# Fitting a nanobody to an HTH HARE-type domain

This site asks a binder to handle charge and grease together. Its helices carry glutamates, histidines and an arginine among aliphatic side chains, while the neighbouring loops mix hydrophobic groups with backbone that needs hydrogen-bond partners. The target is an HTH HARE-type domain-containing protein from Bacteroidota, possibly just one domain of it. Every structure and binding outcome here is computed, and nothing has been measured.

Target sequence: MLNKLTLHEAIIEVLESKPGKKATTQEIASEINSKKLYIRKDKQQLPAYQVMMRTKLAKGRYHHLFDFMEPDIVKLKNIYTLK

Starting nanobody: QVQLQESGGGLVMTGGSLRLSCAVSGRISSRAFMAWFRQAPGKEREFVSGMSWSDGSTYSADSVKDRFTISRDKTKNTVYLQMNSLKPEDTAVYYCAAVYAITRDYIGKAEGYDYWGQGTQVTVSS

A model of the two together, with the target as the first chain:
């Protein structure tokens, strides 16, 4: 099954529907898995730590999209087509 | 996930016009933002013009805003750059870029965009 979304795009989809546009890394991973928004090549469930790695780490590549609030909360910044 | 292919580049005389096209393969998000960047020899890639896919709002660099117009055709999944009154300093490789979602302060920054075409050469001679 081909992914329609990359991992960071799937995280955006999850967060847009959340109150305050934030959720824990575990909540995000669980929703991505249950809705199959992003499927790993090895077909394993997406773990919460990979959400953390993409949003907090990744050499800062996605810091313009996400704020990471310790210990495990990701918040979506204001993207253009929202407010 | 999308693929971008530019076309329409070439050689043109000062004062001339060209229209660049960017064909988009794949599904375009309603949040998508599309842009043109250019890179002249020895220079960094610079923002030219961009637009929101859904509402058509446009943004252009001051140096081109009176001469270049970005547009799109949703039915053809294509973005255009109409370049008028071309000058030798417009000579560059022009790149189409796209992103699923962008923040407003990143519209003019290359690092805001995830998907890039291979570029099309525009050469403006005197």
């Amino acid at each position: 099954m081909l992914n329609k979304l990359t991992l960071h795009e799937a995280i955006i989809e999850v967060l847009e529907s959340k109150p305050g546009k934030k959720a824990t890394t575990q909540e995000i991973a669980s929703e991505i898995n249950s809705k199959k928004l992003y499927i790993r090549k090895d077909k394993q469930q997406l773990p919460a730590y990979q959400v953390m790695m993409r949003t907090k780490l990744a050499k800062g590549r996605y810091h313009h999209l996400f704020d990471f609030m310790e210990p495990d909360i990701v918040k979506l910044k204001n993207i253009y087509t929202l407010k | 996930q999308v693929q971008l292919q530019e076309s329409g580049g070439g050689l043109v005389m000062t004062g001339g016009s060209l229209r660049l096209s960017c064909a988009v393969s794949g599904r375009i998000s309603s949040r998508a933002f599309m842009a043109w960047f250019r890179q002249a020899p020895g220079k960094e890639r610079e923002f030219v013009s961009g637009m929101s896919w859904s509402d058509g709002s446009t943004y252009s660099a001051d140096s081109v805003k009176d001469r270049f117009t970005i547009s799109r055709d949703k039915t053809k999944n294509t973005v255009y750059l109409q370049m008028n009154s071309l000058k030798p300093e417009d000579t560059a490789v022009y790149y189409c870029a796209a992103v699923y979602a962008i923040t407003r302060d990143y519209i003019g920054k290359a690092e805001g965009y995830d998907y890039w075409g291979q570029g099309t050469q525009v050469t403006v001679s005197s």

Numbering is sequential along each chain, with no antibody scheme applied. Mutations are always in the nanobody, and each variant is compared with the parent sequence, the best design up to that point.

In the starting model, the nanobody's CDR3 does most of the work. Its Y100, D114 and Y115 meet the target's helices, and its I102 pairs backbone to backbone with target Y80, whose ring is surrounded by side chains from all three CDRs.

## R31->L, A101->V and I107->V

This variant should bind far less tightly than the parent sequence, as the prediction finds no reliable docking. Leucine cannot keep R31's salt bridge to target E13. The valines add bulk against target I79 at position 101 and remove it beside target Y80 at 107. Any of these could be responsible.

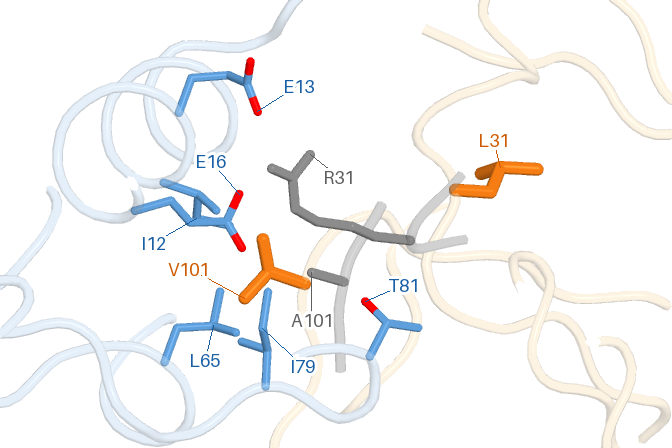
A101->V and R31->L are laid onto the parent pose near target I12, E13, E16 and I79, with old side chains gray, new ones orange and target residues blue. Only one of the repeated predictions is pictured each time, with dashes for its possible hydrogen bonds; the description keeps to bonds found in a majority of the models.

## E111->W

The way I read the prediction, E111->W is a large loss for binding. The CDR3 glutamate only brushes target H64, and with tryptophan there is no convincing complex. So slight a contact hardly explains that; perhaps the indole is awkward to accommodate in this version of the loop.

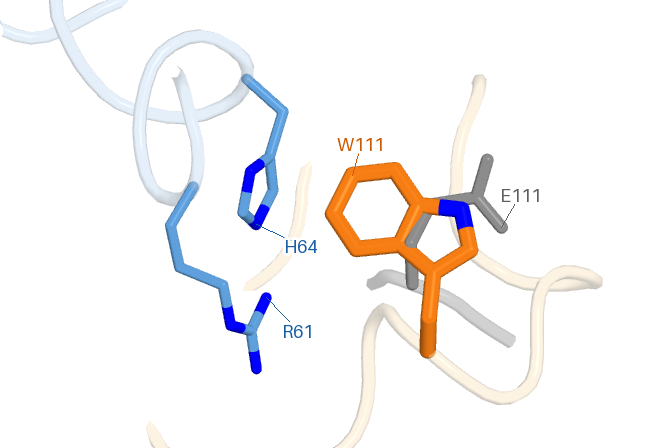
E111->W is shown with target R61 and H64.

## F33->Y and S52->I

This variant's predicted affinity probably rises above the parent's. In CDR1, Y33 keeps an aromatic ring against target Y80. In CDR2, I52 covers both Y80 and T81, where serine reached only Y80. The nanobody's R31 gains a backbone hydrogen bond to T81, although its Y59 and Y100 lose packing against target Y80 and E13, respectively. Better burial of the target loop plausibly explains the gain, and both mutations carry forward.

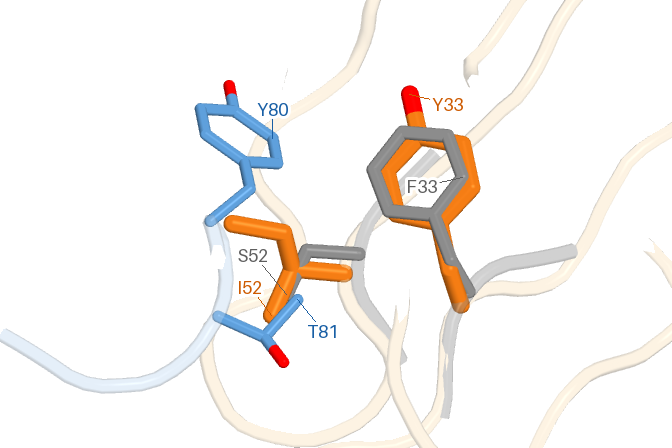
S52->I and F33->Y are shown with target Y80 and T81.

## A32->H, E111->W and G112->A

The model says this variant should bind more tightly than its parent. W111 now lies against target H64, and its backbone hydrogen-bonds to target R61. A112 grazes both, while H32, like the alanine before it, skims target T81. The nanobody's A101 reaches target I12 and its T103 bonds to the H64 backbone, though R31 loses its bridge to target E13.

Tryptophan fared badly alone in the earlier parent, so context matters. Replacing a flexible glycine may help seat it, but no single mutation can take the credit. All three are kept.

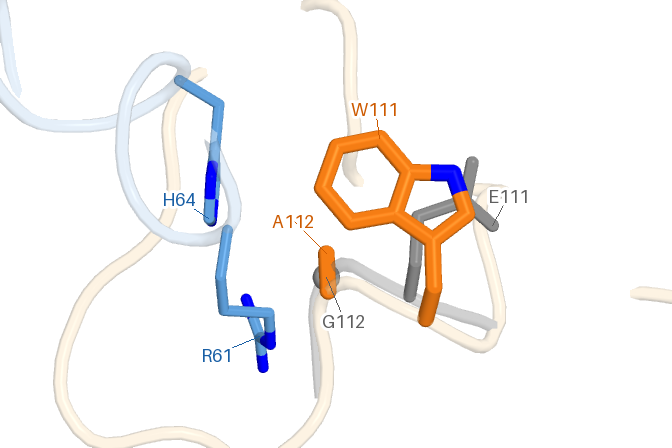
E111->W and G112->A are shown with target R61 and H64.

## I52->S, T58->S and A112->G

I see a large predicted loss in this combination. Serine gives up I52's cover of target Y80 and scarcely reaches T81, while glycine drops A112's light touch on target R61. Position 58 has no lasting contact either way. The two reversions are the likelier causes, though I cannot separate them.

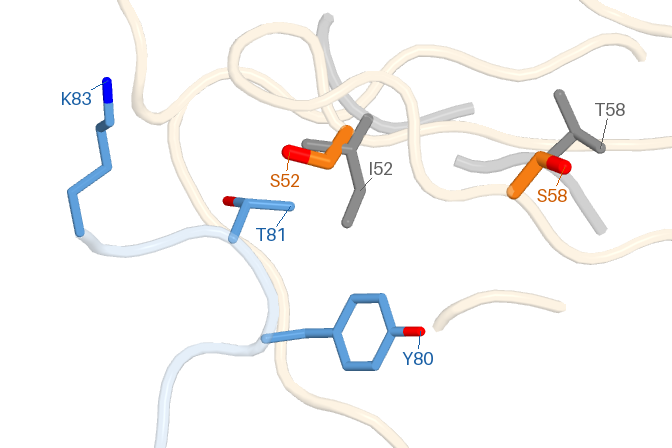
I52->S and T58->S are shown with target Y80, T81 and K83.

## I102->L

With I102->L, computed affinity probably sinks far below the parent's. The backbone pairing with target Y80 disappears, and leucine only grazes L65, I79 and Y80. The nanobody's Y33 shifts from Y80 to target L82, and its R31 loses the bond to T81. I suspect that β-branched isoleucine, which favors an extended backbone, holds this segment in register.

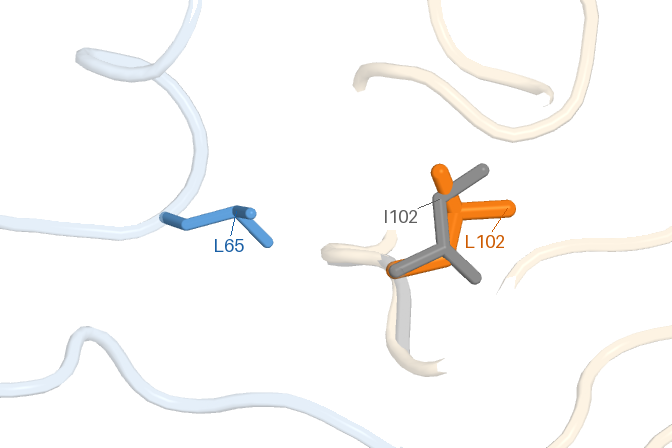
I102->L is shown with target L65.

## I52->M

I52->M is expected to bind less tightly than the parent. Methionine still covers target Y80 but misses T81, and the nanobody's R31 loses its hold on target E16, T81 and L82. A compact, branched side chain seems to fit here better than a long, flexible one.

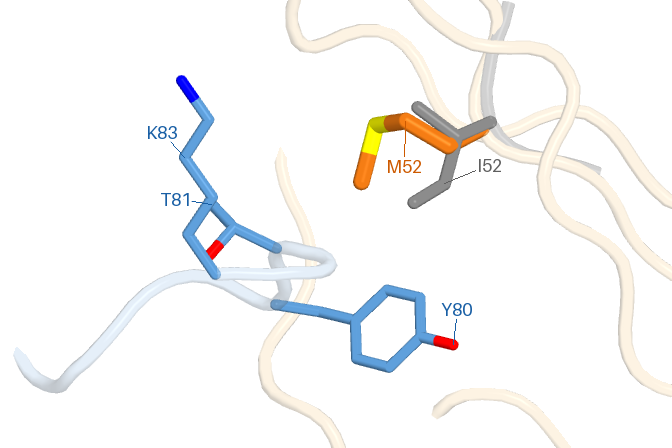
I52->M is shown with target Y80, T81 and K83.

## Y33->P, A112->V and D114->S

To my eye, the prediction makes this a major loss. Proline largely vacates the ring's place against target Y80 and T81. Serine forfeits D114's hydrogen bond to target H8 and salt bridge to R61, and the nanobody's Q1 loosens from target K4 and T6. V112 does settle against target H64, and the nanobody's R27 finds target K4 and E9, but these gains apparently fall short.

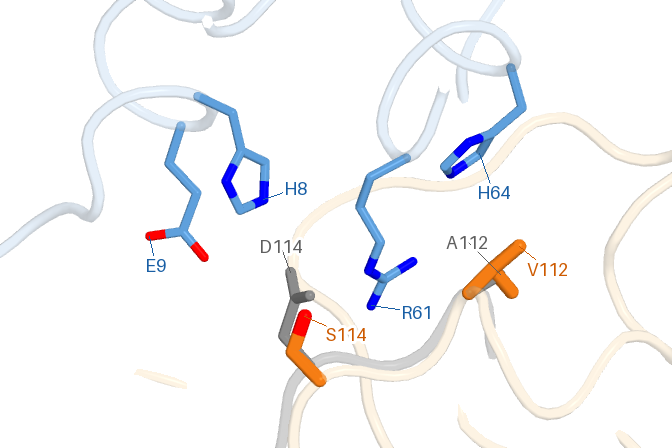
D114->S and A112->V are shown with target H8, E9, R61 and H64.

## H32->Y, I102->L and Y115->L

Here the modelled affinity probably falls well below the parent's, and no dependable complex emerges. L115 cannot make tyrosine's hydrogen bond to target E9, and Y32 adds bulk near target T81. Since I102->L is damaging alone, we learn little about the other two.

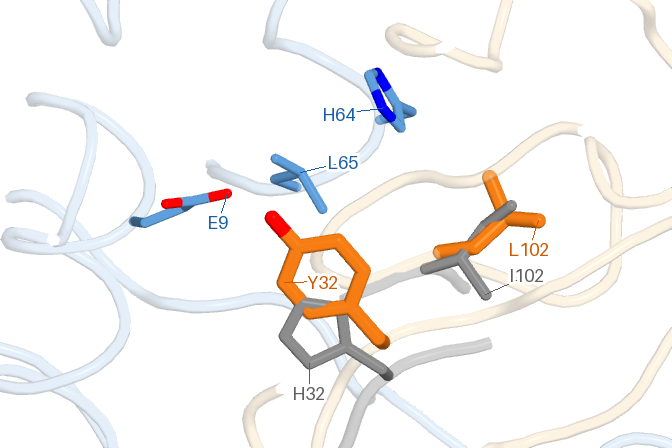
I102->L and H32->Y are shown with target E9, H64 and L65.

## T103->P

By prediction, T103->P should bind more tightly than the parent. This CDR3 position trades a hydrogen bond to the target H64 backbone for ring packing against H64 and I79. Proline probably both fills the space and stiffens the loop beside I102. It joins the parent sequence.

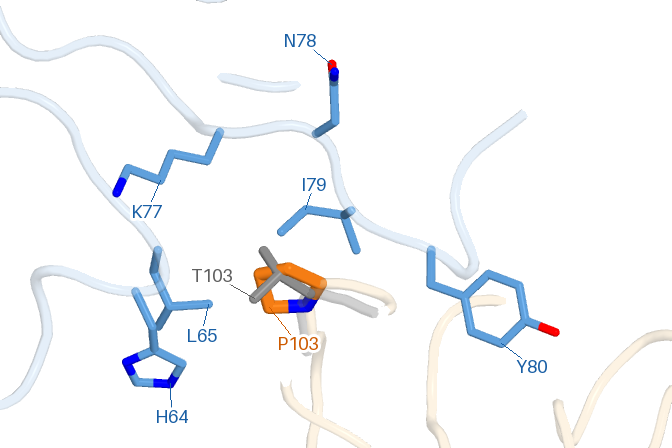
T103->P is shown with target H64, L65 and the K77 to Y80 stretch.

## Y100->I

I read Y100->I as a severe loss of predicted binding, with no trustworthy docking left. Tyrosine lies across target L5, E9 and I12 and hydrogen-bonds to E13. Isoleucine is hydrophobic too, but lacks the reach and hydroxyl that this mixed surface seems to need.

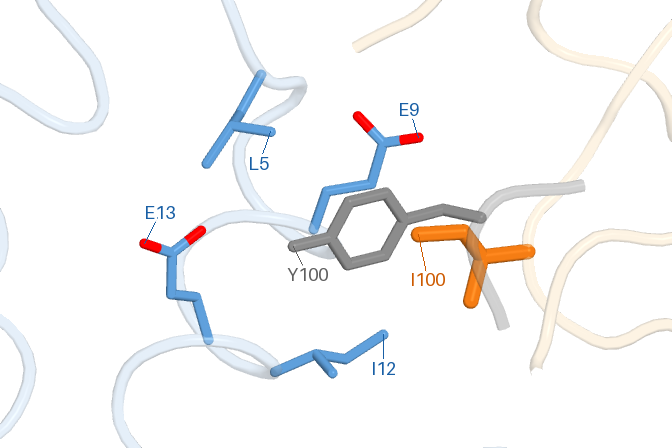
Y100->I is shown with target L5, E9, I12 and E13.

## P103->R

The P103->R variant's predicted affinity probably drops far below the parent's. Proline's snug fit against target H64 and I79 gives way to glancing contacts with H64 and K77 through Y80, and the nanobody's A101 leaves target I12. A long cation seems ill suited to this small space near a lysine.

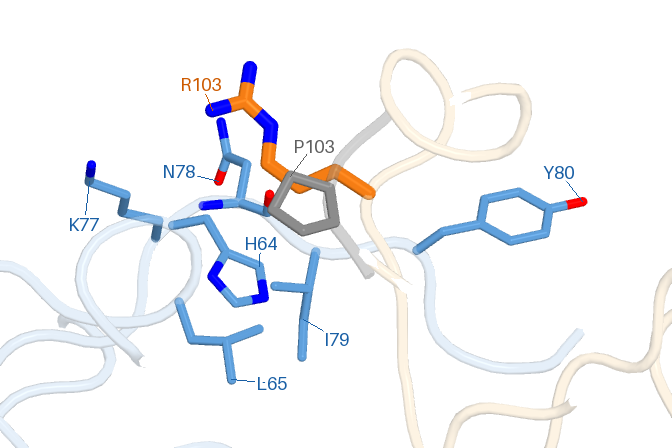
P103->R is shown with target H64, L65 and the K77 to Y80 stretch.

## Y113->F and Y115->N

This variant is expected to bind much less tightly, and it yields no credible complex. Y113 only skims target R61 and loses just its hydroxyl. Asparagine is probably too short to replace Y115's hydrogen bond to target E9, but either mutation could matter.

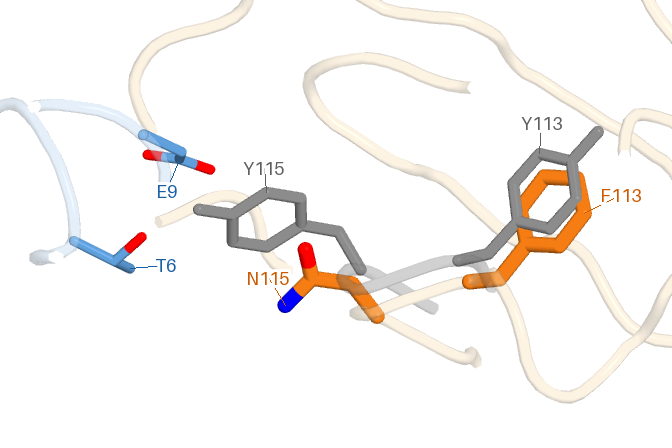
Y115->N and Y113->F are shown with target T6 and E9.

## S30->D and R104->N

As I see it, this pair is a predicted loss. N104 still meets target Y80, as arginine did, but D30 gives up serine's faint contact with T81. The nanobody's P103 gains target L65, while its R31 lets go of target E16, T81 and L82. An acid next door may disturb R31, though the pairing leaves that unproven.

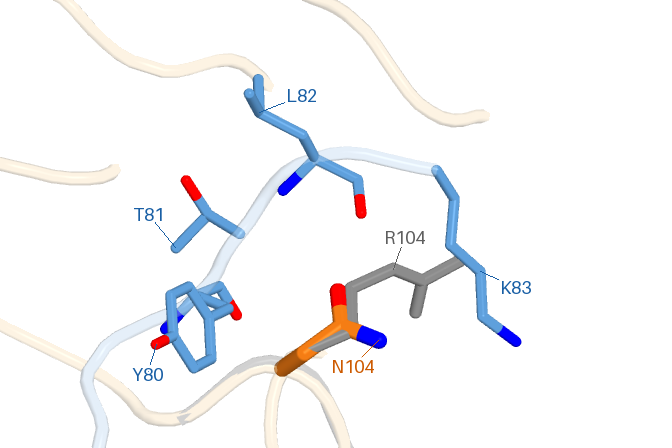
R104->N is shown with target Y80, T81, L82 and K83.

## D55->Y, Y100->D and R104->F

Computed affinity probably ends up far below the parent's, with no reliable binding mode. My main suspect is D100, which removes the tyrosine ring and brings negative charge toward target E9 and E13. The effects of Y55, near target K83, and F104, beside target Y80, cannot be separated from it.

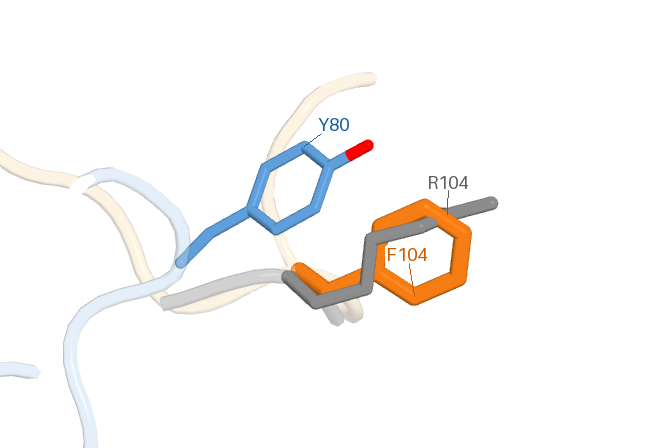
R104->F is laid onto the parent pose beside target Y80.

## R27->D

R27->D should bind about as well as the parent, according to the model. This CDR1 arginine has no persistent contact, whereas aspartate rests against target K4, and the nanobody's R31 regains its bridge to target E13. These additions bring no clear benefit, so the parent stays.

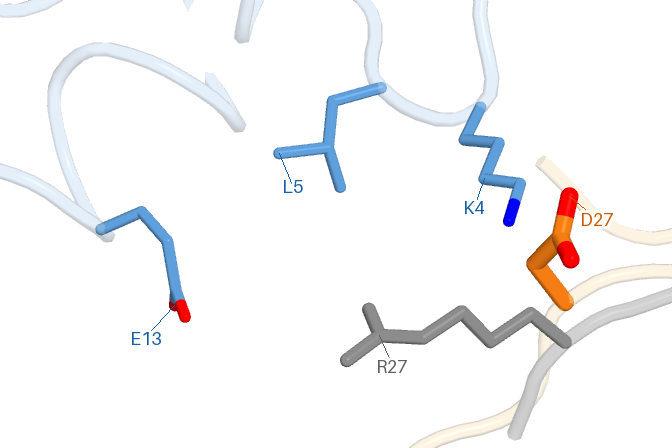
R27->D is shown with target K4, L5 and E13.

## R27->F

I take R27->F to be a non-event for predicted binding. Phenylalanine reaches target K4 and L5, and the nanobody's R31 again bridges to E13. With a base, an acid and an aromatic faring alike, position 27 looks peripheral. Arginine remains.

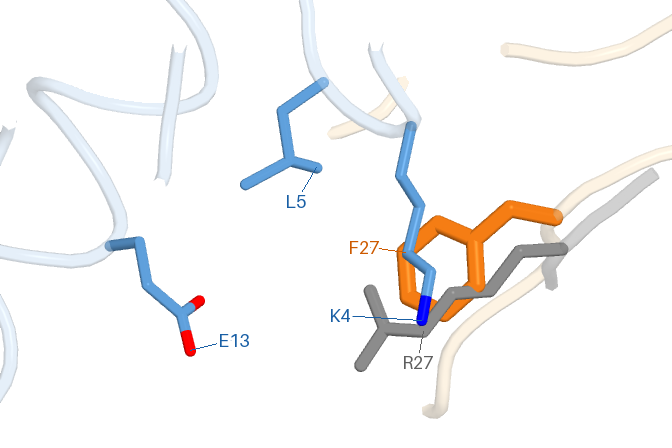
R27->F is shown with target K4, L5 and E13.

## Y113->L

The Y113->L variant's modelled affinity probably sinks far below the parent's. Losing a faint touch on target R61 cannot explain that. However, the nanobody's R31 also leaves target T81 and L82, and its Y33 leaves Y80, so I suspect tyrosine supports the shape of the binding loops.

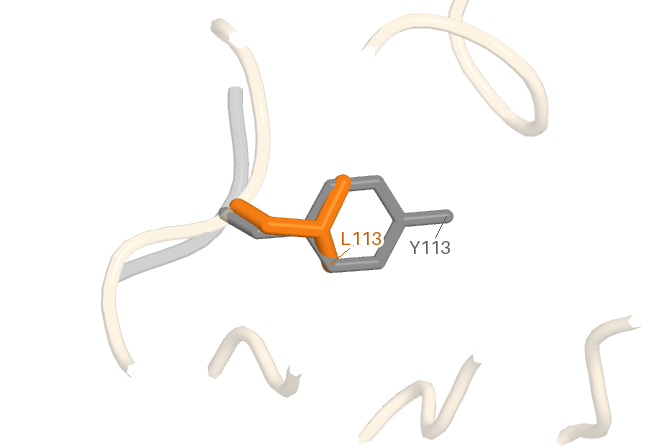
Y113->L is shown with no target residue near enough to draw.

## R31->G, H32->T and W111->Y

This variant is predicted to bind far less tightly and has no convincing docked structure. Glycine removes R31's salt bridge to target E16 and its packing against L82. Tyrosine offers target H64 a smaller ring than W111 does, and T32 alters a marginal contact with target T81. The blame cannot be divided.

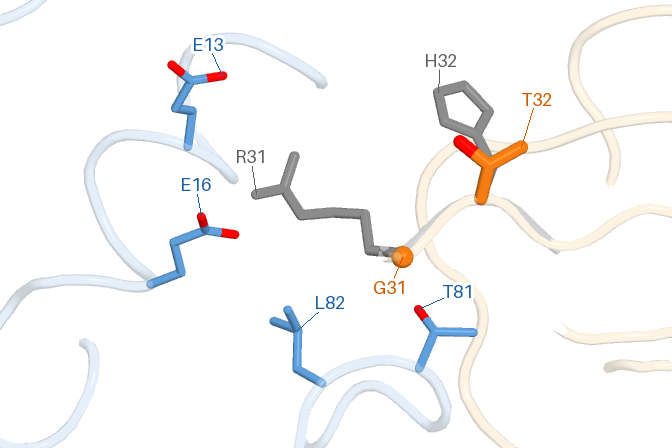
R31->G and H32->T are laid onto the parent pose near target E13, E16, T81 and L82.

## The resulting design

The best design carries A32->H, F33->Y, S52->I, T103->P, E111->W and G112->A. It is predicted to bind far better than the starting nanobody, with a confidently modelled interface.

Final sequence: QVQLQESGGGLVMTGGSLRLSCAVSGRISSRHYMAWFRQAPGKEREFVSGMIWSDGSTYSADSVKDRFTISRDKTKNTVYLQMNSLKPEDTAVYYCAAVYAIPRDYIGKAWAYDYWGQGTQVTVSS

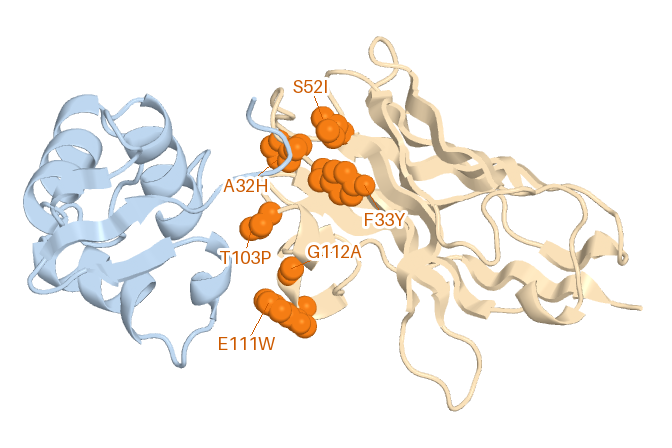
The final complex shows the target in pale blue, the nanobody in pale orange and the side chains changed from the start as orange spheres.

## What this target wants

The predictions favor a close grip on the target's I79 to L82 loop. That means β-branched I102 for backbone pairing with Y80, an aromatic at 33 and a branched hydrophobe at 52. They favor compact proline at 103, between target H64 and I79. Tryptophan at 111 suits H64, but has helped only in a design that also carries H32 and A112.

On the target's helices, the models favor Y100 for both its ring and its hydroxyl. They also retain R31 facing target E16, D114 facing H8 and R61, and Y115 facing E9, although these were changed only in combinations. Position 27 tolerates varied chemistry.

The predictions argue against an aliphatic or acidic replacement for Y100, leucine at 102 or 113, arginine at 103 and methionine at 52. Even a near-identical side chain, or one that scarcely meets the target, may be holding a loop in its binding shape.